The starting design is an antibody Fv directed at the regulatory protein RecX from Acinetobacter.

Target sequence: MGFFNTSDQDNHVHNLLLNKKEILMEYRVDVLVEKYIGASKEIQQIIVQILKERGYSSREIEHMLKENK

Starting design: VH: QVQLVESGGGVVQPGRSLRLSCAASGFTFKLFRMHWVRQAPGKGLEWVAVILVNGIDTYSVDSVKGRFTISRDNSKNTLFLQMNSLRAEDTAVYYCAKQGGGPRPKPDSGVWGQGTTVTVSS VL: QSVLTQPPSVSAAPGQKVTISCSGSSSIFGKNLFSWYQQLPGTAPKLLIYDDNKRASGIPDRFSGSKSGTSTTLGITGLQTGDEADYYCGTFDDSRNEYVFGGGTKLTVL

Predicted structure:
């Protein structure tokens, strides 16, 4: 029973993360940077992934998301 | 209204220097890569350089490496091109451009300035 | 000589369709996304198409882009005399960390 529950929960969490990403993908970069501040680690990781997909380098993302405004 | 306005062009002799500026408004300048693109009279577009959002990472076409330096001042919303050791083949209209494509799936418009003319002649 | 090859010129009558090709090596066409730019006489270029096939804001749907193999194509239907311009393809070349433009194509509407 735990084997199936673990697998099902992993798929469900993965699908929830995809839905959150789909919602966040609609925002302009300045809105994403603003939302990163104070967000959960989960949301912060999704925002980093979106910025990478938009072509920002890892060093650029680090610069954009640190607390320098 | 997104605007880019170039300045600093002029007529100079070979071996001299010029500094171009591009004043930006209407967008969050510090979050966009910025480019210089040039066009010699009667010729096509030639990409010159890009500066990344961190203001440190830059790339340029081989023909200008060691002579041109792209920089930005994010507090003044201004892009620069320092052009040293100018040659006749650097004669062109110089455009600044905001990197197009914007955030997916809804792009920013790719915006170009109107250009500033650099003429290098003896 | 650009690494992206475009025909030097194309022409068609008003109301007709025209396509402008841009070709290159398999390495530059592998993972790179292409853009198309319009330059009306005496003006700065403007973006028409990005990410191979997406129209920039305010660009009418008679402009289209496609990519296949080692070629990208700008399509223009319902040609108007105001479409007379130079057209450039472009892409960021990841292997060189350089942006590259095609040599340009002059469109004449006769």
């Amino acid at each position: 029973m735990g084997f199936f529950n673990t697998s099902d929960q992993d798929n469900h969490v993965h699908n929830l993360l995809l839905n959150k990403k789909e919602i966040l993908m609609e925002y302009r970069v300045d809105v994403l940077v603003e939302k990163y501040i104070g967000a959960s680690k989960e949301i912060q990781q999704i925002i980093v992934q979106i910025l990478k997909e938009r072509g920002y380098s890892s060093r650029e993302i680090e610069h954009m998301l640190k607390e320098n405004k | 209204q997104v605007q880019l306005v170039e300045s600093g062009g002029g007529v100079v002799q070979p071996g001299r220097s010029l500094r171009l500026s591009c004043a930006a408004s209407g967008f969050t300048f510090k979050l966009f890569r910025m480019h210089w693109v040039r066009q010699a009279p009667g010729k096509g577009l030639e990409w010159v350089a890009v500066i990344l959002v961190n203001g440190i990472d830059t790339y340029s076409v081989d023909s200008v490496k060691g002579r041109f330096t792209i920089s930005r001042d994010n507090s003044k919303n201004t892009l620069f091109l320092q052009m040293n050791s100018l040659r006749a083949e650097d004669t062109a209209v110089y455009y600044c451009a905001k990197q197009g494509g914007g955030p997916r799936p809804k792009p920013d418009s790719g915006v170009w300035g109107q250009g500033t003319t650099v003429t290098v002649s003896s | 000589q650009s690494v992206l090859t475009q025909p030097p010129s194309v022409s068609a009558a008003p109301g007709q369709k025209v396509t402008i090709s841009c070709s290159g090596s398999s390495s530059i066409f592998g993972k790179n996304l292409f853009s198309w730019y319009q330059q009306l006489p005496g003006t700065a270029p403007k973006l028409l198409i990005y990410d191979d096939n997406k129209r920039a804001s305010g660009i009418p749907d008679r402009f289209s882009g496609s990519k296949s193999g080692t070629s990208t194509t700008l399509g223009i239907t319902g040609l108007q005399t105001g479409d007379e311009a130079d057209y450039y393809c472009g892409t960021f070349d990841d292997s060189r960390n350089e942006y590259v433009f095609g040599g340009g194509t002059k469109l004449t509407v006769l």

Every structure here is a prediction, and every change in binding is computed from those structures rather than measured. Numbering runs sequentially along each chain. Antibody residues carry the prefix VH or VL, and numbered residues without one belong to RecX.

The Fv meets RecX through its VH loops. In CDR-H1, VH Leu31 nestles among target Val29, Asp30, Val33 and Met64, while VH Arg33 pairs with Glu60. In CDR-H2, VH Val53 lies against Tyr56, Glu60 and Met64, VH Asn54 meets His63, and VH Asp57 forms a salt bridge with Arg59. CDR-H3 rests VH Pro103 on Arg28 and Arg54, and VH Pro105 on Glu26.

What does VH Pro107→Arg do at a CDR-H3 position where proline has no lasting contact with RecX?

The mutation is predicted to be advantageous, and this variant becomes the working design, the basis for the next trial. The arginine finds no steady partner either, so direct contacts do not explain the gain. Removing proline's backbone constraint may let the loop settle differently.

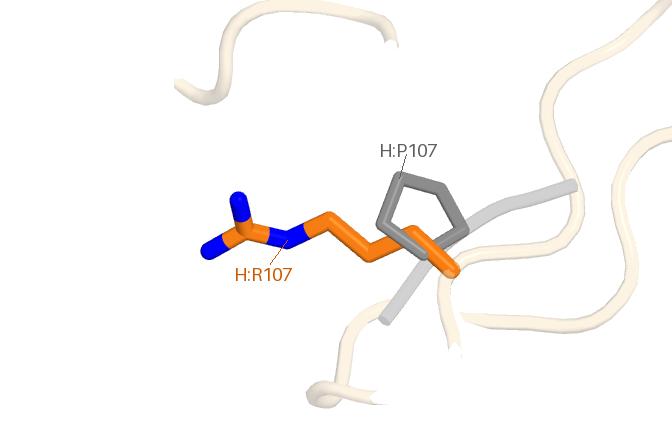
VH Pro107→Arg is shown with the old side chain gray and the new one orange; target residues, blue in the close-ups, are too distant to appear here. Each close-up shows one of several predicted models, with close polar atoms joined by dashes; some don't hold up in repeat predictions, and the text doesn't count them.

VH Leu52 in CDR-H2 leans on target Glu60, so how does VH Leu52→Phe fare?

It is expected to enhance affinity and is carried forward. Phenylalanine touches the same residue, and its flat ring may cover the hydrocarbon stem of the glutamate more fully than leucine does.

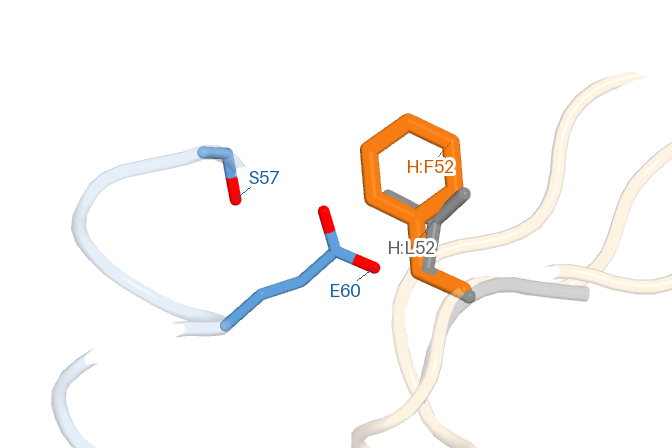
VH Leu52→Phe is shown beside target Ser57 and Glu60.

What happens with VH Val53→Leu + VH Arg104→Ser, where the valine contacts Tyr56, Glu60 and Met64, and the CDR-H3 arginine only grazes Met25, Glu26 and Arg54?

The pair is predicted to impair binding severely and is dropped. Leucine keeps Tyr56 and Glu60, including a backbone hydrogen bond to the latter, but loses Met64. Serine settles against Arg54. A poorer fit at VH position 53 is plausible, though this trial cannot separate the mutations.

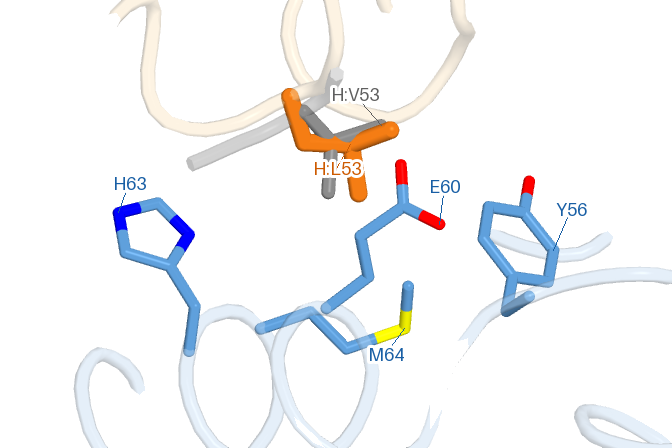
VH Val53→Leu is shown with target Tyr56, Glu60, His63 and Met64.

How does the interface respond to VH Arg33→Glu + VH Arg104→Gly? The first arginine forms a salt bridge with Glu60 and a hydrogen bond to the Gly55 backbone, while the second brushes Met25, Glu26 and Arg54.

Affinity is expected to be greatly reduced, so both arginines stay. The variant cannot be placed reliably on RecX. A glutamate facing Glu60 would turn attraction into repulsion, a likely cause, although added flexibility from the glycine could contribute.

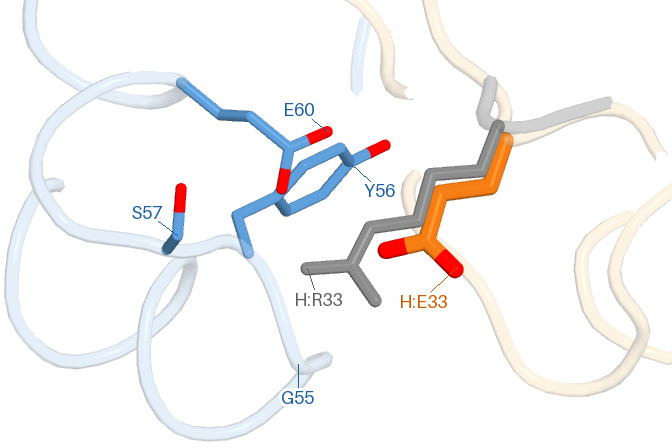
VH Arg33→Glu, laid onto the earlier design's pose, is shown with target Gly55, Tyr56, Ser57 and Glu60.

What about VH Lys30→Glu, given that this CDR-H1 lysine, which initially reaches the Lys69 backbone, now just skims Asn68?

This mutation is predicted to be highly damaging and is set aside. No dependable binding arrangement emerges, and so faint a contact does not account for the loss. Charge may matter, since a new glutamate could be repelled by acidic target residues in this region, such as Glu67.

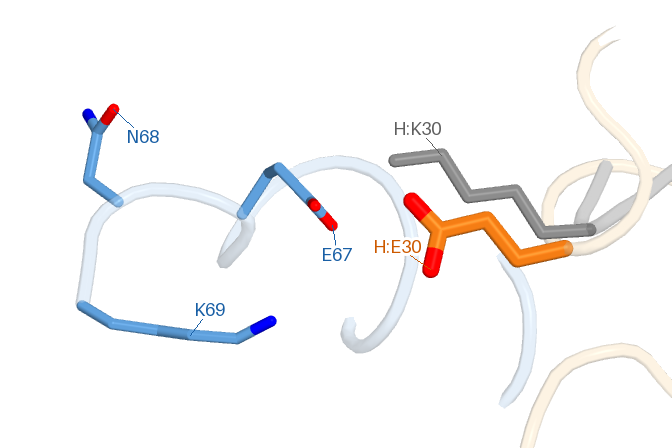
VH Lys30→Glu is shown near target Glu67, Asn68 and Lys69.

How does VH Val53→Ile suit the spot where valine meets Tyr56, Glu60 and Met64?

It is expected to reduce affinity, and valine remains. Isoleucine preserves those contacts and the backbone hydrogen bond to Glu60, and it also reaches His63. Touching more of the target need not mean fitting it better: the extra carbon may crowd a space that valine already fills.

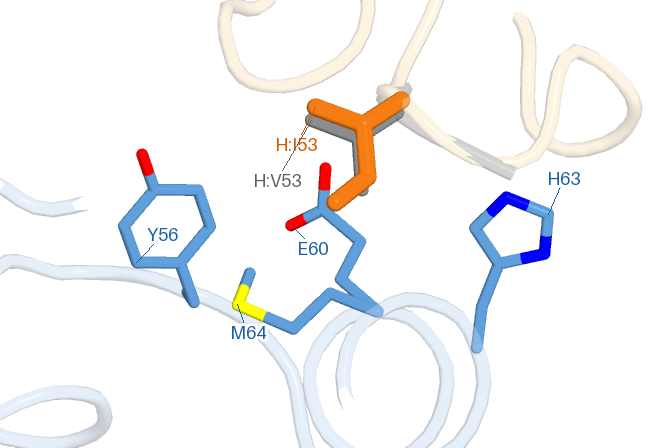
VH Val53→Ile is shown among target Tyr56, Glu60, His63 and Met64.

In the working design VH Arg107 has come to lie against Arg28, so what follows from VH Arg107→Ile?

Binding is predicted to be impaired, and the arginine is retained. Isoleucine also lies against Arg28, so the contacts alone leave the difference unexplained. A long, flexible side chain may suit this loop position better than one that branches close to the backbone.

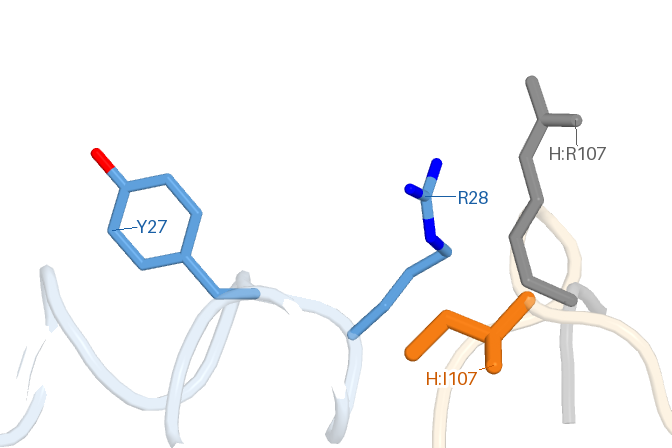
VH Arg107→Ile is shown with target Tyr27 and Arg28.

What is the effect of VH Asp108→Glu, where the CDR-H3 aspartate makes only glancing contact with Arg54?

The mutation is predicted to be tolerated, with essentially no change, and is not adopted. Glutamate holds no persistent contact with RecX. The exchange preserves the charge and gives up little contact, which may be why it hardly registers.

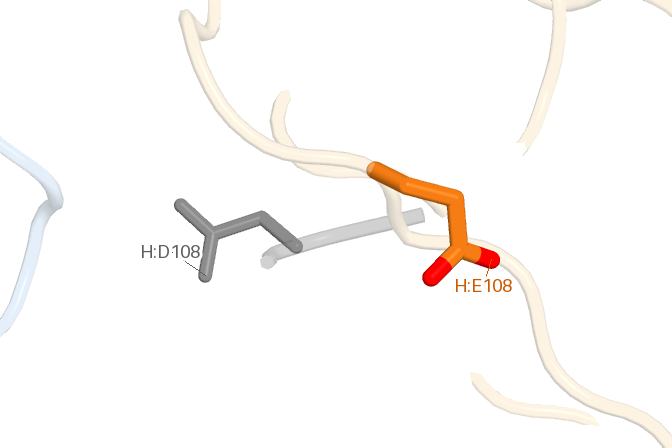
VH Asp108→Glu is shown with the old binder laid onto the new pose and no target residue near enough to draw.

What comes of VH Leu31→Phe + VH Asp57→Trp, replacing the leucine that sits among Val29, Asp30, Val33 and Met64 and the aspartate that pairs with Arg59?

Together they are expected to reduce affinity sharply, and neither is kept. The modelled complex is too uncertain to assign new contacts. Tryptophan cannot form the salt bridge, and phenylalanine may fit the leucine's site differently, so either or both could be responsible.

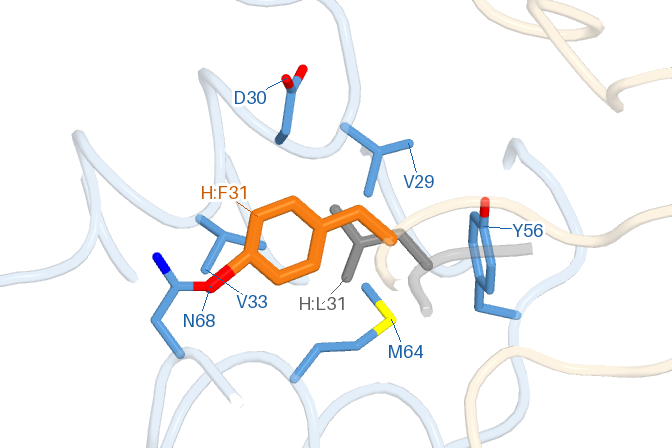
VH Leu31→Phe is shown with target Val29, Asp30, Val33, Tyr56, Met64 and Asn68.

With the ring of VH Phe52 resting on Glu60, what does VH Phe52→Arg bring?

It is predicted to be very damaging, so phenylalanine stays. Although arginine might seem a natural partner for glutamate, the variant finds no convincing position on RecX. Glu60 already pairs with VH Arg33, and another positive charge may disturb that arrangement while removing useful nonpolar packing.

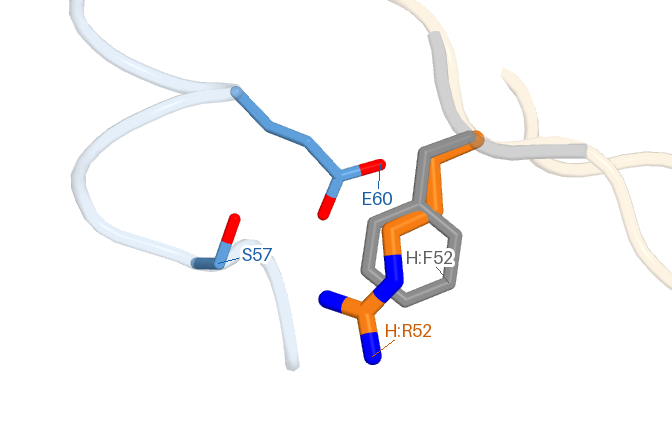
VH Phe52→Arg is shown next to target Ser57 and Glu60.

How does VH Gly102→Arg play out, at a CDR-H3 glycine that lightly touches Arg54?

The mutation is predicted to impair binding and is left behind. The new residue lies against Arg54 and forms a hydrogen bond with it, backbone to backbone, but the Fv shifts on the target. That displacement, or the closeness of like charges, may cost more than the new contacts return.

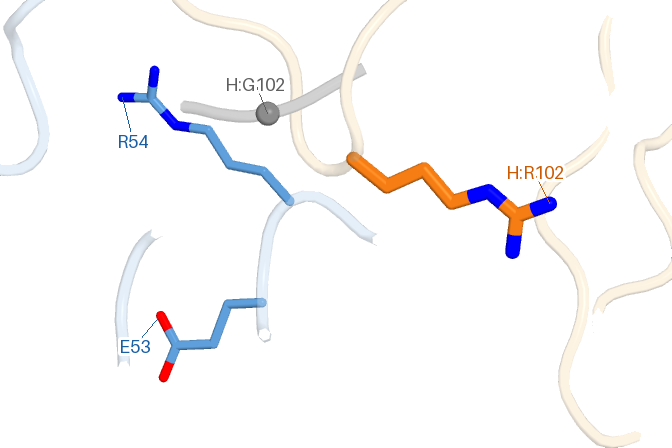
VH Gly102→Arg is shown with target Glu53 and Arg54.

What does VH Leu31→Thr do where leucine contacts Val29, Asp30, Val33 and Met64 and its backbone hydrogen-bonds to Tyr56?

A large reduction in affinity is expected, and the working design keeps leucine. The variant's placement is unreliable, so the reason can only be inferred. Threonine is short, polar and branched near the backbone, and probably cannot span this largely hydrophobic patch.

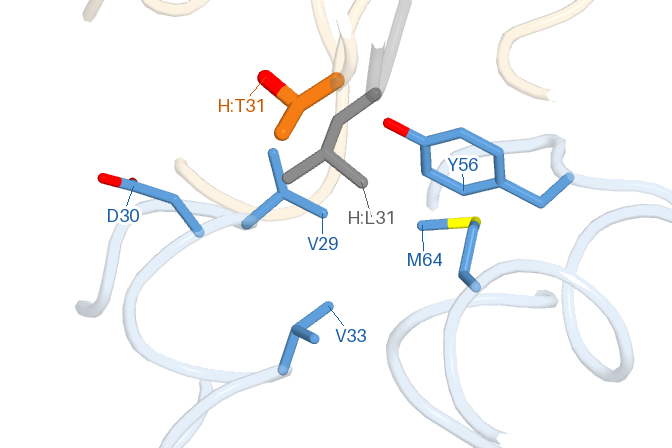
VH Leu31→Thr, laid onto the earlier design's pose, is shown with target Val29, Asp30, Val33, Tyr56 and Met64.

And VH Phe32→Trp + VH Val53→Asn, where the CDR-H1 phenylalanine touches Val29 and the valine sits against Tyr56, Glu60 and Met64?

This combination is predicted to be strongly damaging and goes no further. It yields no trustworthy model of the complex. Asparagine would put a polar amide into a site filled by hydrocarbon, and tryptophan might crowd Val29, but their shares of the loss are unknown.

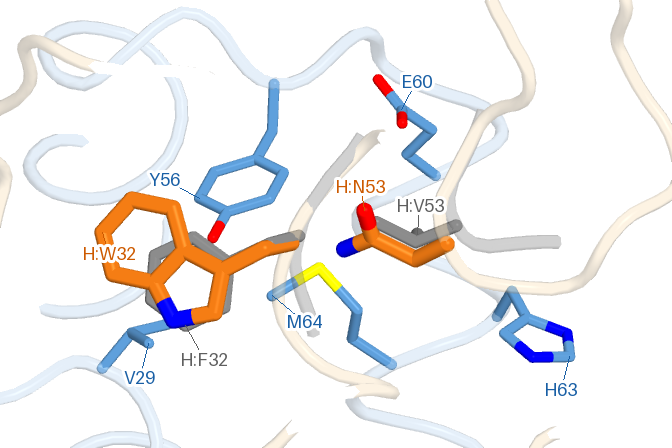
VH Phe32→Trp + VH Val53→Asn, laid onto the earlier design's pose, is shown with target Val29, Tyr56, Glu60, His63 and Met64.

What results from VH Leu31→Trp + VH Gly102→Glu, changing the leucine on Val29, Asp30, Val33 and Met64 along with the glycine at the edge of Arg54?

The pair is predicted to be tolerated, with no clear gain, so the working design is unchanged. The Fv shifts, yet tryptophan keeps the leucine's partners and the backbone hydrogen bond to Tyr56, while glutamate meets Arg28. The patch apparently can accept a large hydrophobic side chain, though one mutation could be offsetting the other.

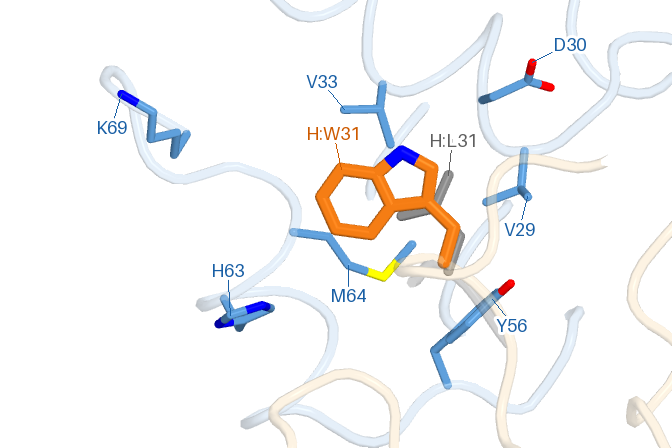
VH Leu31→Trp is shown with target Val29, Asp30, Val33, Tyr56, His63, Met64 and Lys69.

How does VH Gly101→Val + VL Tyr99→Leu fare, when neither original residue, in CDR-H3 and CDR-L3 respectively, is in steady contact with RecX?

It is predicted to improve binding, and both mutations join the working design. Valine now presses against Arg54 and Tyr56, whereas the VL leucine still has no lasting target contact. Filling space that glycine leaves empty is an appealing explanation, but an indirect effect from VL cannot be excluded.

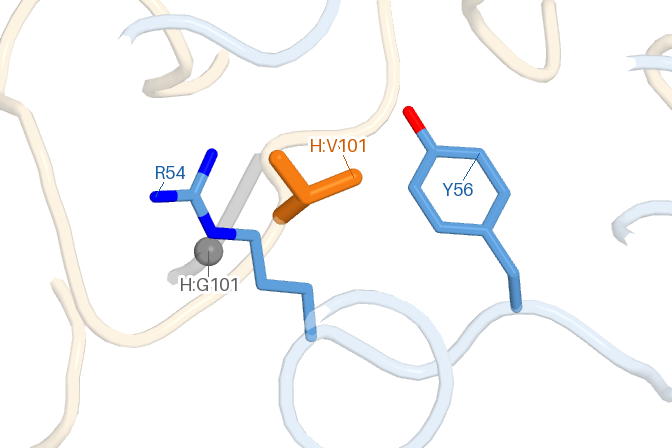
VH Gly101→Val is shown with target Arg54 and Tyr56.

What happens with VH Leu31→Asn + VH Arg107→Gly, where leucine covers Val29, Asp30, Val33 and Met64, and arginine lies against Arg28 despite their like charges?

These mutations are expected to reduce affinity and are not retained. Asparagine holds Val29, Met64 and the backbone hydrogen bond to Tyr56 but loses Asp30 and Val33, and glycine scarcely reaches Arg28. Lost packing at either site or both probably outweighs any relief from charge repulsion.

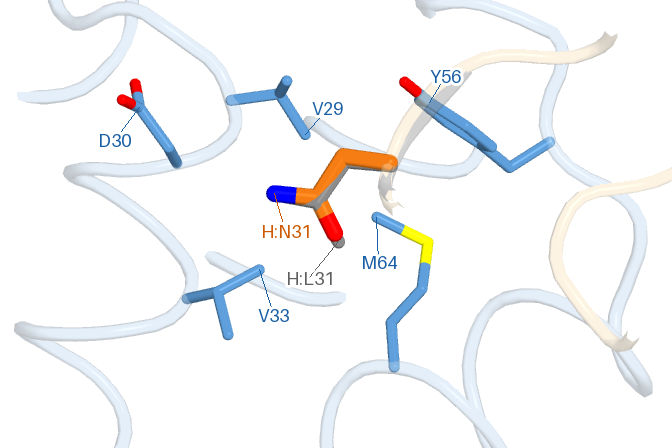
VH Leu31→Asn is shown with target Val29, Asp30, Val33, Tyr56 and Met64.

What does VH Val53→Phe do in the valine's niche between Tyr56, Glu60 and Met64?

Binding is predicted to be greatly impaired, so valine stays. No well-defined complex is obtained. An aromatic ring is probably too bulky here, consistent with the predicted loss from even the modest enlargement to isoleucine.

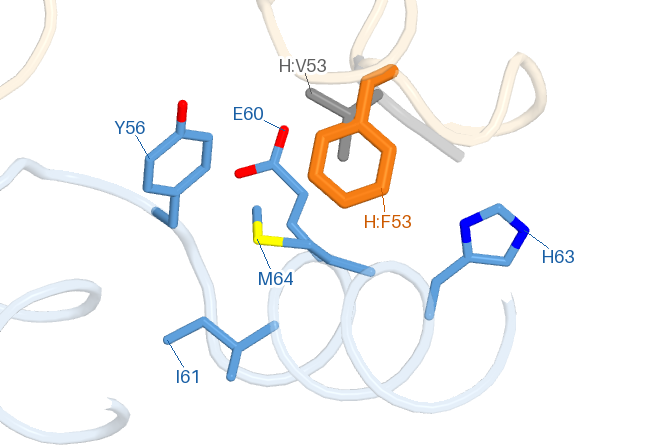
VH Val53→Phe is shown among target Tyr56, Glu60, Ile61, His63 and Met64.

VH Val101 contacts Arg54 and Tyr56, so how does VH Val101→Phe compare?

It is predicted to be tolerated, leaving binding about level, and the working design keeps valine. The ring touches Gly55 as well as both existing partners. This site seems to have room for a larger group without rewarding the extra bulk.

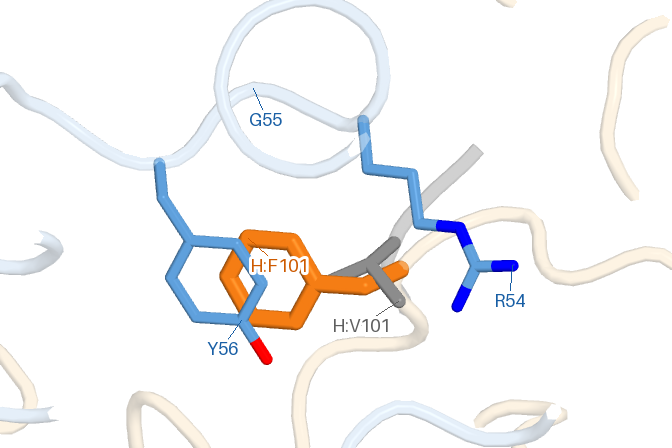
VH Val101→Phe is shown with target Arg54, Gly55 and Tyr56.

Which design comes out best overall?

It carries VH Leu52→Phe + VH Gly101→Val + VH Pro107→Arg + VL Tyr99→Leu. Together these are predicted to improve binding greatly over the start, and the interface is modelled with confidence.

Final design: VH: QVQLVESGGGVVQPGRSLRLSCAASGFTFKLFRMHWVRQAPGKGLEWVAVIFVNGIDTYSVDSVKGRFTISRDNSKNTLFLQMNSLRAEDTAVYYCAKQGVGPRPKRDSGVWGQGTTVTVSS VL: QSVLTQPPSVSAAPGQKVTISCSGSSSIFGKNLFSWYQQLPGTAPKLLIYDDNKRASGIPDRFSGSKSGTSTTLGITGLQTGDEADYYCGTFDDSRNELVFGGGTKLTVL

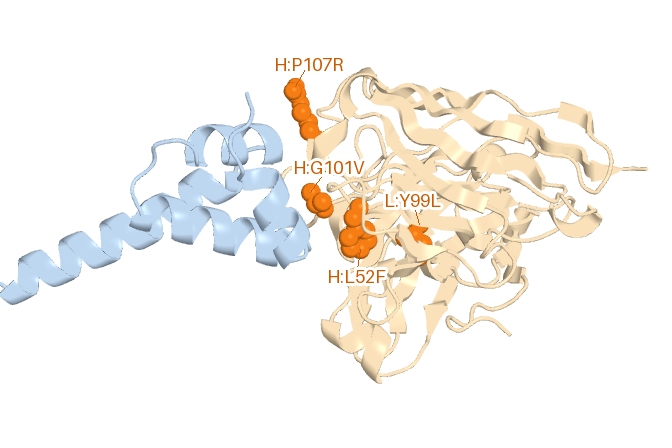
The whole final complex is shown with RecX pale blue, the Fv pale orange and the side chains that differ from the start as orange spheres.

So what does RecX want from a binder?

The predictions favor well-fitted nonpolar packing bordered by complementary charges. VH position 31 suits a sizeable hydrophobic residue spanning Val29, Val33 and Met64, preferably leucine, with tryptophan tolerated in one pairing. VH Val53 fits against Tyr56, Glu60 and Met64 better than the replacements tried. Around Glu60, the favored arrangement has VH Arg33 supplying the charge and VH Phe52 an aromatic surface, while VH Asp57 pairs with neighboring Arg59.

In CDR-H3, the predictions favor a hydrophobic side chain at VH position 101 against Arg54 and Tyr56, where valine is enough, and arginine at VH position 107 beside Arg28. The final model also has salt bridges from VH Arg104 to Glu26 and from VH Asp108 to Arg54, and a CDR-H1 hydrogen bond from VH Thr28 to Asp30, although no trial isolates the value of those bonds.

The predictions argue against enlarging VH Val53, putting a small polar residue at VH position 31, placing arginine at VH positions 52 or 102, and reversing the charge of VH Lys30 or, on evidence from a paired mutation, VH Arg33.